# An antibody Fv against a ParB/Sulfiredoxin domain

A lysine in a target loop sits among the antibody's acidic and aromatic side chains. It belongs to a ParB/Sulfiredoxin domain-containing protein from Alphaproteobacteria. Every structure and outcome here is a computed prediction, untested by experiment.

Target: MQTLKIKRYRVPVIGLQKHVDPLKGRLWGCDAITEAEIRTAVAARQFETEAWDSASANLQGPSGRDFHIRRVAHFVESGLPNDKHSIQLDLQRQPDGSEIGVMNGNHRIAAAIVRGDAHVEALLYVWDRVDISRLLPGAVET

Starting antibody: VH: EVQLQQSGAELVKPGASVKLSCTASGFTITDYYIHWVKQRPEQGLEWIGRIDPEYGSTKYDPKFQGKATITADTSSNSAYLQLSSLTSEDTAVYYCSREDLPPGLAYWGQGTLVTVSA VL: DIQMTQSPSSLSASLGGKVTITCKASQDIRHFVAWYQHKPGKGPRLLIHYVLVLAPGIPSRFSGSGSGRDYSFSISNLEPEDIATYYCLQRYSGNTFGGGTKLEIK

Folding the sequences together gives this model.
């Protein structure tokens, strides 16, 4: 019988980035997005403030790449709010073989990488026998 | 304490419009998404749509495009659902809900009955 | 657009018994399923989210399981207050309720 605990952590971005890097584009089905492209969008004030609800239509594939750039740029400019859209991480093996899934917060993780943030706040979904210290060294329960 | 207080029951004629309110207390509405859900006894629960009150941006289930309009007023800490061109199929209880992550739609208003009668 | 097919549409069971309700999604919804209880005259009550996580204050006789497209919800040790309609909700892409299951206790 599986058990699941939800716990709030402050997570080092460098450690998280080894498991999850949305800027590589695979998640979104597009070419890799550079930090420079994000910074250019910020300088040009090209922001996407809406989450794409029908993510099905335009968030997957090459046609969604500009949306993702503007969405990441929005969070680079506005910061990472704690109380509307928590970053949520599923600490179990994903179908693609990775050990951490992002339930919510891919654009915010990308923004934290571009901003050079040392940590992000996240809710960790911790299944039984998961060793947080191994997966995310330096993560601290808050 | 987190509460969503909805406006009172409405008795309206076919073809008219109605605007329902959902006033938040215990939190600032711009910090959360607000959702609207339709409940007909024989049809169950249907998600209508949601608003991000911070930016005024909305998403709707396709069945409610053109029927429903969701708005918010940050100064009154309220969200609204407007239903247009009312028919008997719009007779239902309408709920507002605050989205928390997690666990999702956990806070609900008490519901507003809309009765469409000639 | 994701469809949720909930079964059965109605159930009748005895006090102290156990019931199971299922929902099948039209595509993989990656554990983004919640279960609600709805009683006449009240707003929906969240019971379970993310397949198996109990909402605050929900007793452990409620449980959930599943993965991919196939999800189940169970109530054990049925009590009279469990008379209600139950709904699954997918939240992977948009929000889609299942058709509901009316539970009666005889």
């Amino acid at each position: 019988m599986q058990t699941l605990k939800i716990k709030r952590y402050r997570v080092p971005v460098i450690g998280l980035q080894k498991h999850v890097d949305p800027l590589k584009g695979r998640l979104w089905g597009c070419d890799a997005i550079t930090e420079a492209e994000i910074r250019t969008a910020v300088a040009a004030r090209q922001f996407e403030t809406e989450a794409w609800d029908s993510a099905s239509a335009n968030l997957q594939g090459p046609s969604g790449r500009d949306f993702h750039i503007r969405r990441v740029a929005h969070f680079v400019e506005s910061g990472l709010p704690n109380d509307k859209h928590s970053i949520q991480l599923d600490l179990q093996r994903q179908p693609d073989g990775s050990e951490i899934g992002v339930m919510n917060g891919n654009h915010r993780i990308a923004a934290a990488i571009v901003r050079g943030d040392a940590h992000v706040e996240a809710l960790l979904y911790v299944w039984d026998r998961v060793d947080i210290s191994r997966l995310l060294p330096g993560a601290v329960e808050t | 304490e987190v509460q969503l207080q909805q406006s009172g029951a409405e008795l309206v004629k076919p073809g008219a419009s109605v605007k329902l309110s959902c006033t938040a207390s215990g939190f600032t509405i711009t910090d959360y998404y607000i959702h609207w859900v339709k409940q007909r006894p024989e049809q169950g629960l249907e998600w209508i749509g949601r608003i991000d009150p911070e930016y005024g941006s909305t998403k709707y289930d396709p069945k409610f495009q053109g029927k429903a309009t969701i708005t918010a007023d940050t100064s009154s800490n309220s969200a609204y659902l407007q239903l247009s061109s009312l028919t008997s199929e719009d007779t239902a209880v309408y709920y507002c809900s605050r989205e928390d992550l997690p666990p999702g739609l956990a806070y609900w208003g008490q519901g507003t009955l809309v009765t469409v009668s000639a | 657009d994701i469809q949720m097919t909930q079964s059965p549409s109605s159930l009748s069971a005895s006090l102290g018994g156990k019931v199971t309700i299922t929902c099948k999604a039209s595509q993989d919804i990656r554990h983004f399923v919640a279960w609600y209880q709805h009683k006449p005259g009240k707003g929906p009550r969240l019971l379970i989210h993310y397949v198996l996580v109990l909402a605050p204050g929900i007793p452990s006789r409620f449980s959930g399981s599943g993965s991919g497209r196939d999800y189940s919800f169970s109530i054990s040790n049925l009590e009279p207050e469990d008379i209600a309609t139950y709904y699954c909700l997918q939240r992977y892409s948009g929000n889609t309720f299942g058709g509901g299951t009316k539970l009666e206790i005889k």

Numbering runs sequentially along each chain. Heavy D52 and E54 form salt bridges with that lysine, target K84, while light CDR2 covers a hydrophobic patch on the target's strands. Each step mutates the working design, the best so far.

## The lysine loop and neighbouring strands

What happens with heavy E54->W and P102->H? Computed binding drops sharply. Heavy E54 pairs with target K84, and heavy P102 rests on target I6 and L123, but the mutant cannot be placed reliably. Lost charge pairing or a crowded hydrophobic patch could be responsible.

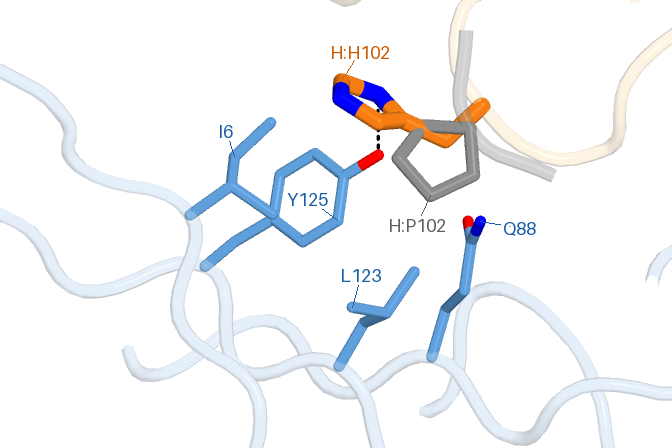
Heavy P102->H near target I6 and L123, with the old side chain gray, the new orange and the target blue. Here and below, any dashes link polar atoms that lie close in one sampled model; some don't hold up in repeat predictions, and the text doesn't count them.

How do heavy Y33->K and light G94->K fare? The modelled interaction weakens. Heavy Y33 lies against target K84 and H85, hydrogen-bonding to the latter, while light G94 grazes target D53. Neither lysine finds a lasting partner, and heavy K59 loses its salt bridge to target E50. A ring probably suits target K84 better than another positive charge.

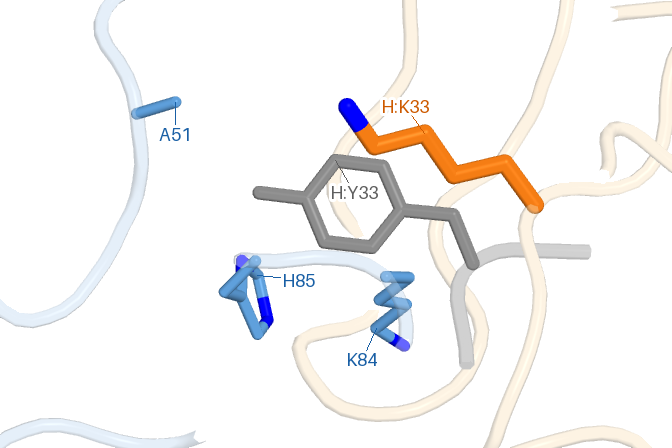
Heavy Y33->K near target K84 and H85.

What about light H31->Y and V53->L? Computed binding goes up, and both enter the working design. The tyrosine settles against target Q92, which histidine only brushes. The leucine keeps valine's contacts with target L4 and I6 and also reaches Y125. Fuller packing at either position may outweigh the loss of heavy Y33's hydrogen bond.

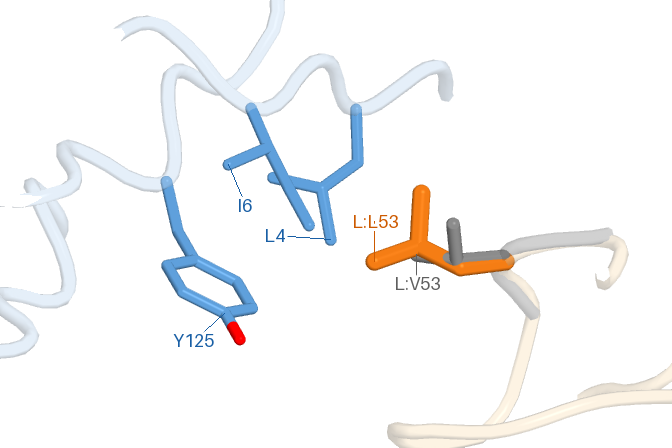
Light V53->L near target L4, I6 and Y125.

Where do heavy E54->Y and light S93->W lead? To a weaker modelled interaction. The tyrosine trades a salt bridge with target K84 for a glancing touch, and the tryptophan loses serine's faint contact with target A55. The missing charge is a plausible cause.

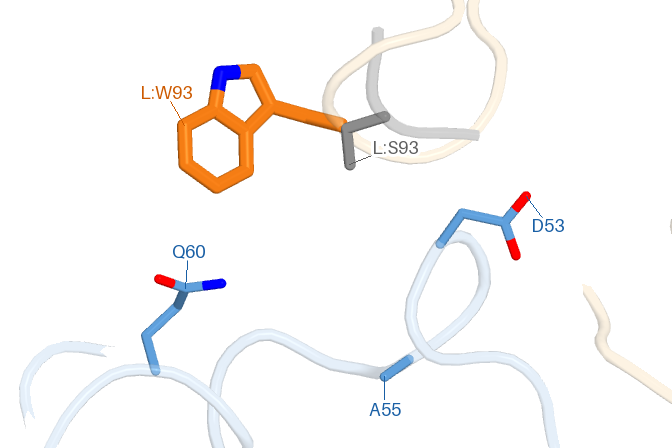
Light S93->W near target D53 and A55.

And heavy R50->W with light Y50->W? Computed binding falls steeply. Heavy R50 skims target A51, whereas its replacement holds nothing. Light W50 still covers target L4, M103 and Y125 and adds W127, but loses tyrosine's hydrogen bond to target D90. Heavy P102 and light L53 also lose some packing, suggesting that added bulk disturbs the fit.

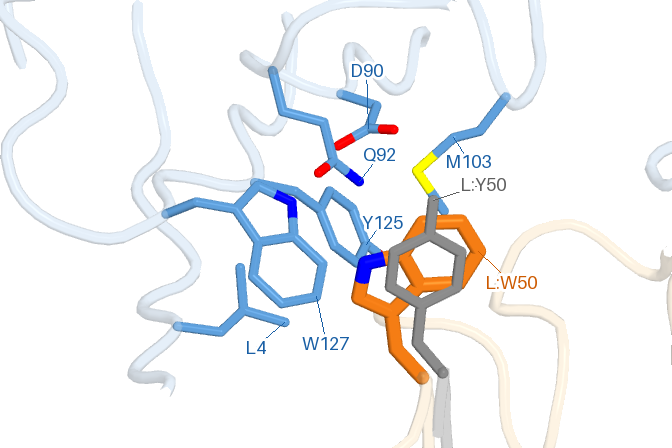
Light Y50->W near target D90, M103 and W127.

## Light CDR1 and heavy CDR3

What comes of light R30->L and Y31->L? Computed binding stays about level, and the working design stands. Light position 30 gives up a hydrogen bond to target Q94 and contact with P95, while light position 31 loosens against target Q92. These contacts apparently contribute little overall.

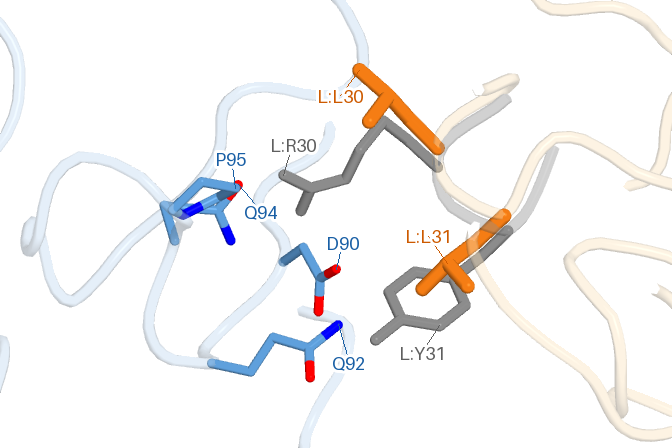
Light R30->L and Y31->L near target Q92, Q94 and P95.

How about heavy P102->A with light R30->S? The modelled interaction gets weaker. Alanine gains a backbone hydrogen bond to target Y125 but gives up proline's packing against target I6 and L123. Serine lets go of target Q94 and P95. Since the previous step tolerates losing that arginine, the proline is the likelier loss.

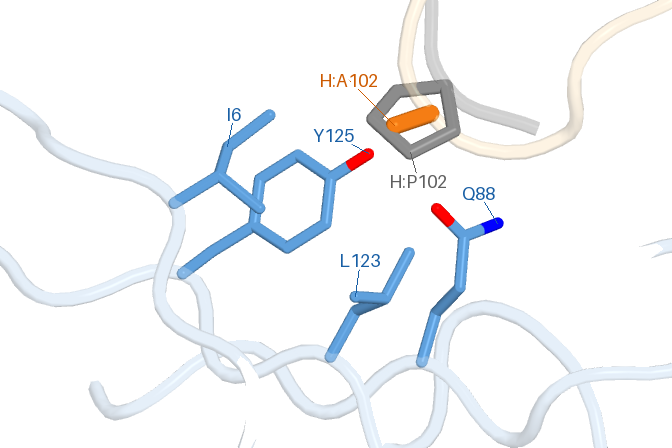
Heavy P102->A near target I6, L123 and Y125.

What do heavy R50->K and L101->Y do? They strengthen the modelled interaction, and both are kept. Lysine, like arginine, only skims target A51. In CDR3, leucine's scattered faint contacts give way to a ring lying against target D83 and K84. Heavy S57 also shifts from target E50 to hydrogen-bond with T49, so some benefit may be indirect.

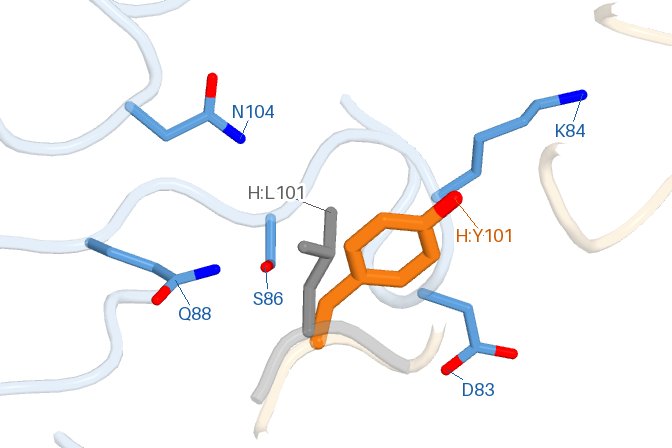
Heavy L101->Y near target D83, K84 and S86.

## Heavy CDR2 and the loop facing it

Does exchanging the acids, heavy D52->E and E54->D, matter? Computed binding goes down. Both still form salt bridges with target K84, but heavy S57 and K59 lose hydrogen bonds to the backbone of target T49 and A51, respectively. Side-chain length seems to help position this CDR even when charge is conserved.

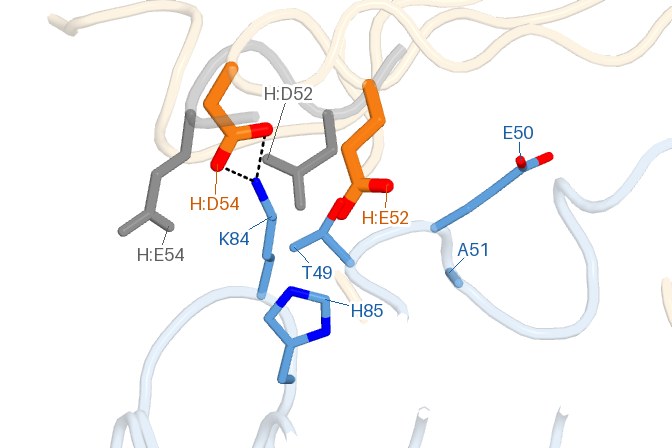
Heavy D52->E and E54->D near target T49, A51 and K84.

What follows from heavy S57->T and light L52->G? The modelled interaction becomes much weaker. Threonine loses serine's hydrogen bonds and packing with target T49, perhaps because its extra methyl group fits poorly. Glycine has no side chain to replace leucine against target L4 and W127. Either loss could dominate.

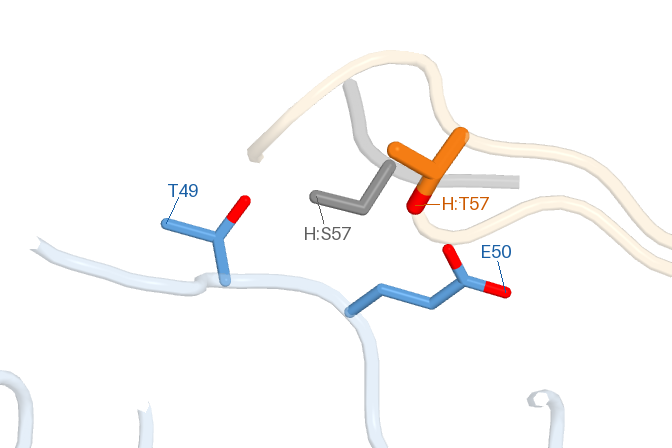
Heavy S57->T near target T49 and E50.

And heavy Y55->M with light Y92->W? Computed binding declines. Methionine keeps tyrosine's contact with target T49 but not with H74 in the helix, and heavy S57 slips off T49. Light position 92 merely moves a faint touch from target S54 to A55. This suggests that the heavy-chain ring helps seat its loop.

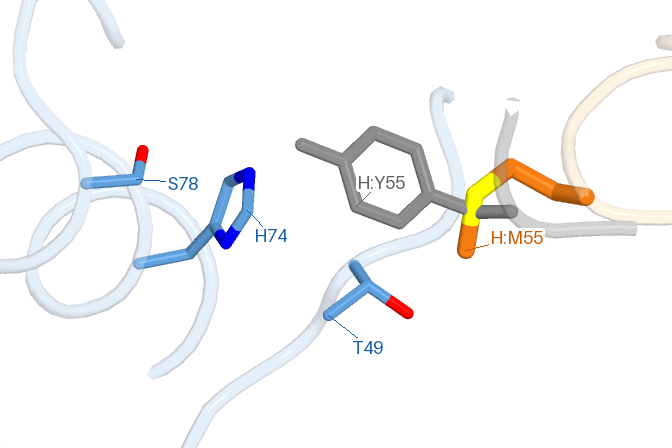
Heavy Y55->M near target T49 and H74.

## Around heavy CDR3

How do heavy Y101->Q and light V33->L turn out? The modelled interaction gets stronger, and the working design takes both. Glutamine replaces the ring's packing against target D83 and K84 with a backbone hydrogen bond to target S86 and a hydrogen bond to Q88. That may suit this polar stretch better. Light position 33 has no stable target contact before or after, though it could reshape its loop.

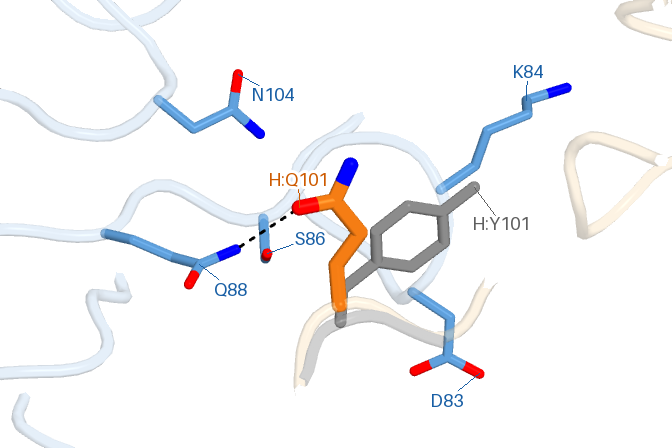
Heavy Y101->Q near target K84, S86 and Q88.

What of heavy D52->V and P102->D? Computed binding plunges. Heavy D52's salt bridge to target K84 and proline's fit against target I6 and L123 give way to a complex with no dependable arrangement. Removing an acid beside a lysine and adding one beside hydrophobic residues could both be costly.

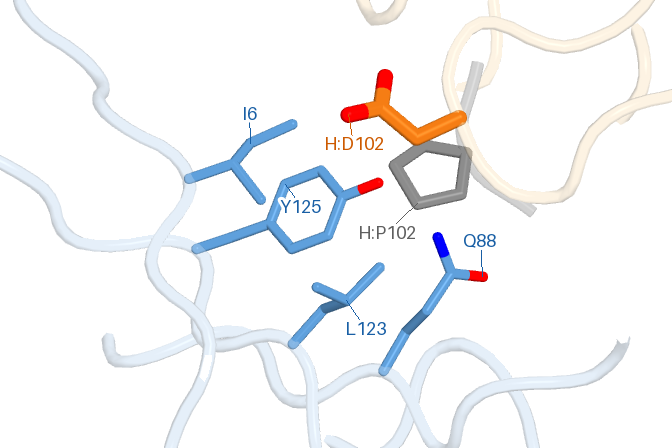
Heavy P102->D near target I6 and L123.

## The flanks of the site

Where do heavy S57->A and light L52->Y take us? Computed binding decreases. Alanine lacks serine's hydroxyl and leaves target T49 for E50, whose salt bridge with heavy K59 breaks. Tyrosine keeps leucine's contact with target W127 and hydrogen-bonds to Q2, but loses L4. The new contacts apparently fail to repay the old.

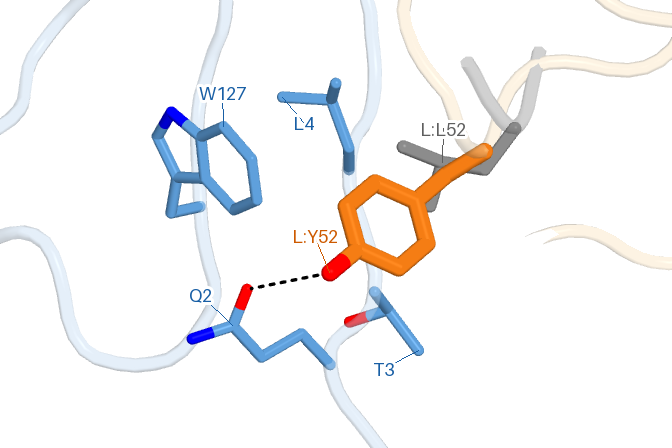
Light L52->Y near target Q2, L4 and W127.

What results from heavy Y33->Q and Y55->H? A far weaker modelled interaction. Glutamine leaves target K84 and H85 for target W52, and histidine holds neither target T49 nor H74. Neighbouring heavy residues lose contacts too, suggesting that one or both tyrosines keep this side aligned.

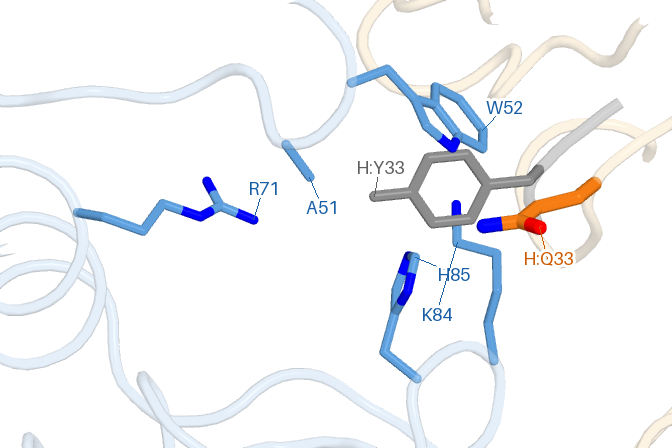
Heavy Y33->Q near target W52, K84 and H85.

## What this target wants

The best design carries heavy R50->K and L101->Q with light H31->Y, V33->L and V53->L. Its predicted binding is far stronger than at the start, and its interface is modelled with confidence.

Final antibody: VH: EVQLQQSGAELVKPGASVKLSCTASGFTITDYYIHWVKQRPEQGLEWIGKIDPEYGSTKYDPKFQGKATITADTSSNSAYLQLSSLTSEDTAVYYCSREDQPPGLAYWGQGTLVTVSA VL: DIQMTQSPSSLSASLGGKVTITCKASQDIRYFLAWYQHKPGKGPRLLIHYVLLLAPGIPSRFSGSGSGRDYSFSISNLEPEDIATYYCLQRYSGNTFGGGTKLEIK

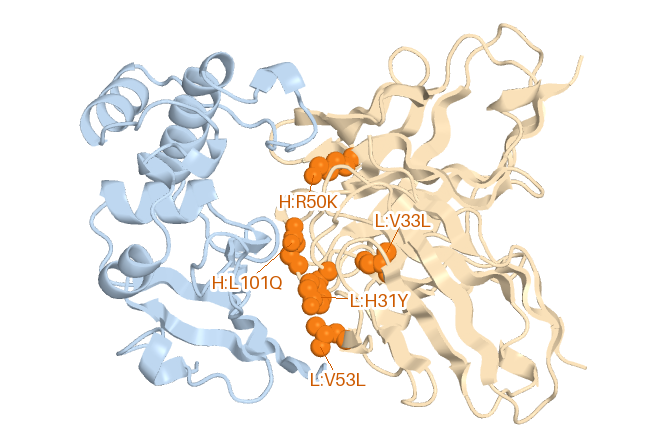
The final complex, with the target pale blue, the antibody pale orange and side chains that differ from the start as orange spheres.

Because the mutations come in pairs, individual preferences remain inferences. Around target K84, the predictions favor acids of particular lengths, heavy D52 and E54, alongside the ring of heavy Y33. Along target T49 to A51, they favor aromatic heavy Y55, the small hydroxyl side chain of heavy S57 and positive heavy K59. A hydrogen-bonding glutamine at heavy 101 suits target S86 and Q88.

On the strands, they favor snug hydrophobic packing from heavy P102 and light L52 and L53, with light Y50 both packing and hydrogen-bonding to target D90. Light positions 30 and 31 look more forgiving. The predictions argue against removing the acids or tyrosines around the lysine and helix, putting charge on the hydrophobic patch, or assuming that a larger ring will fit better.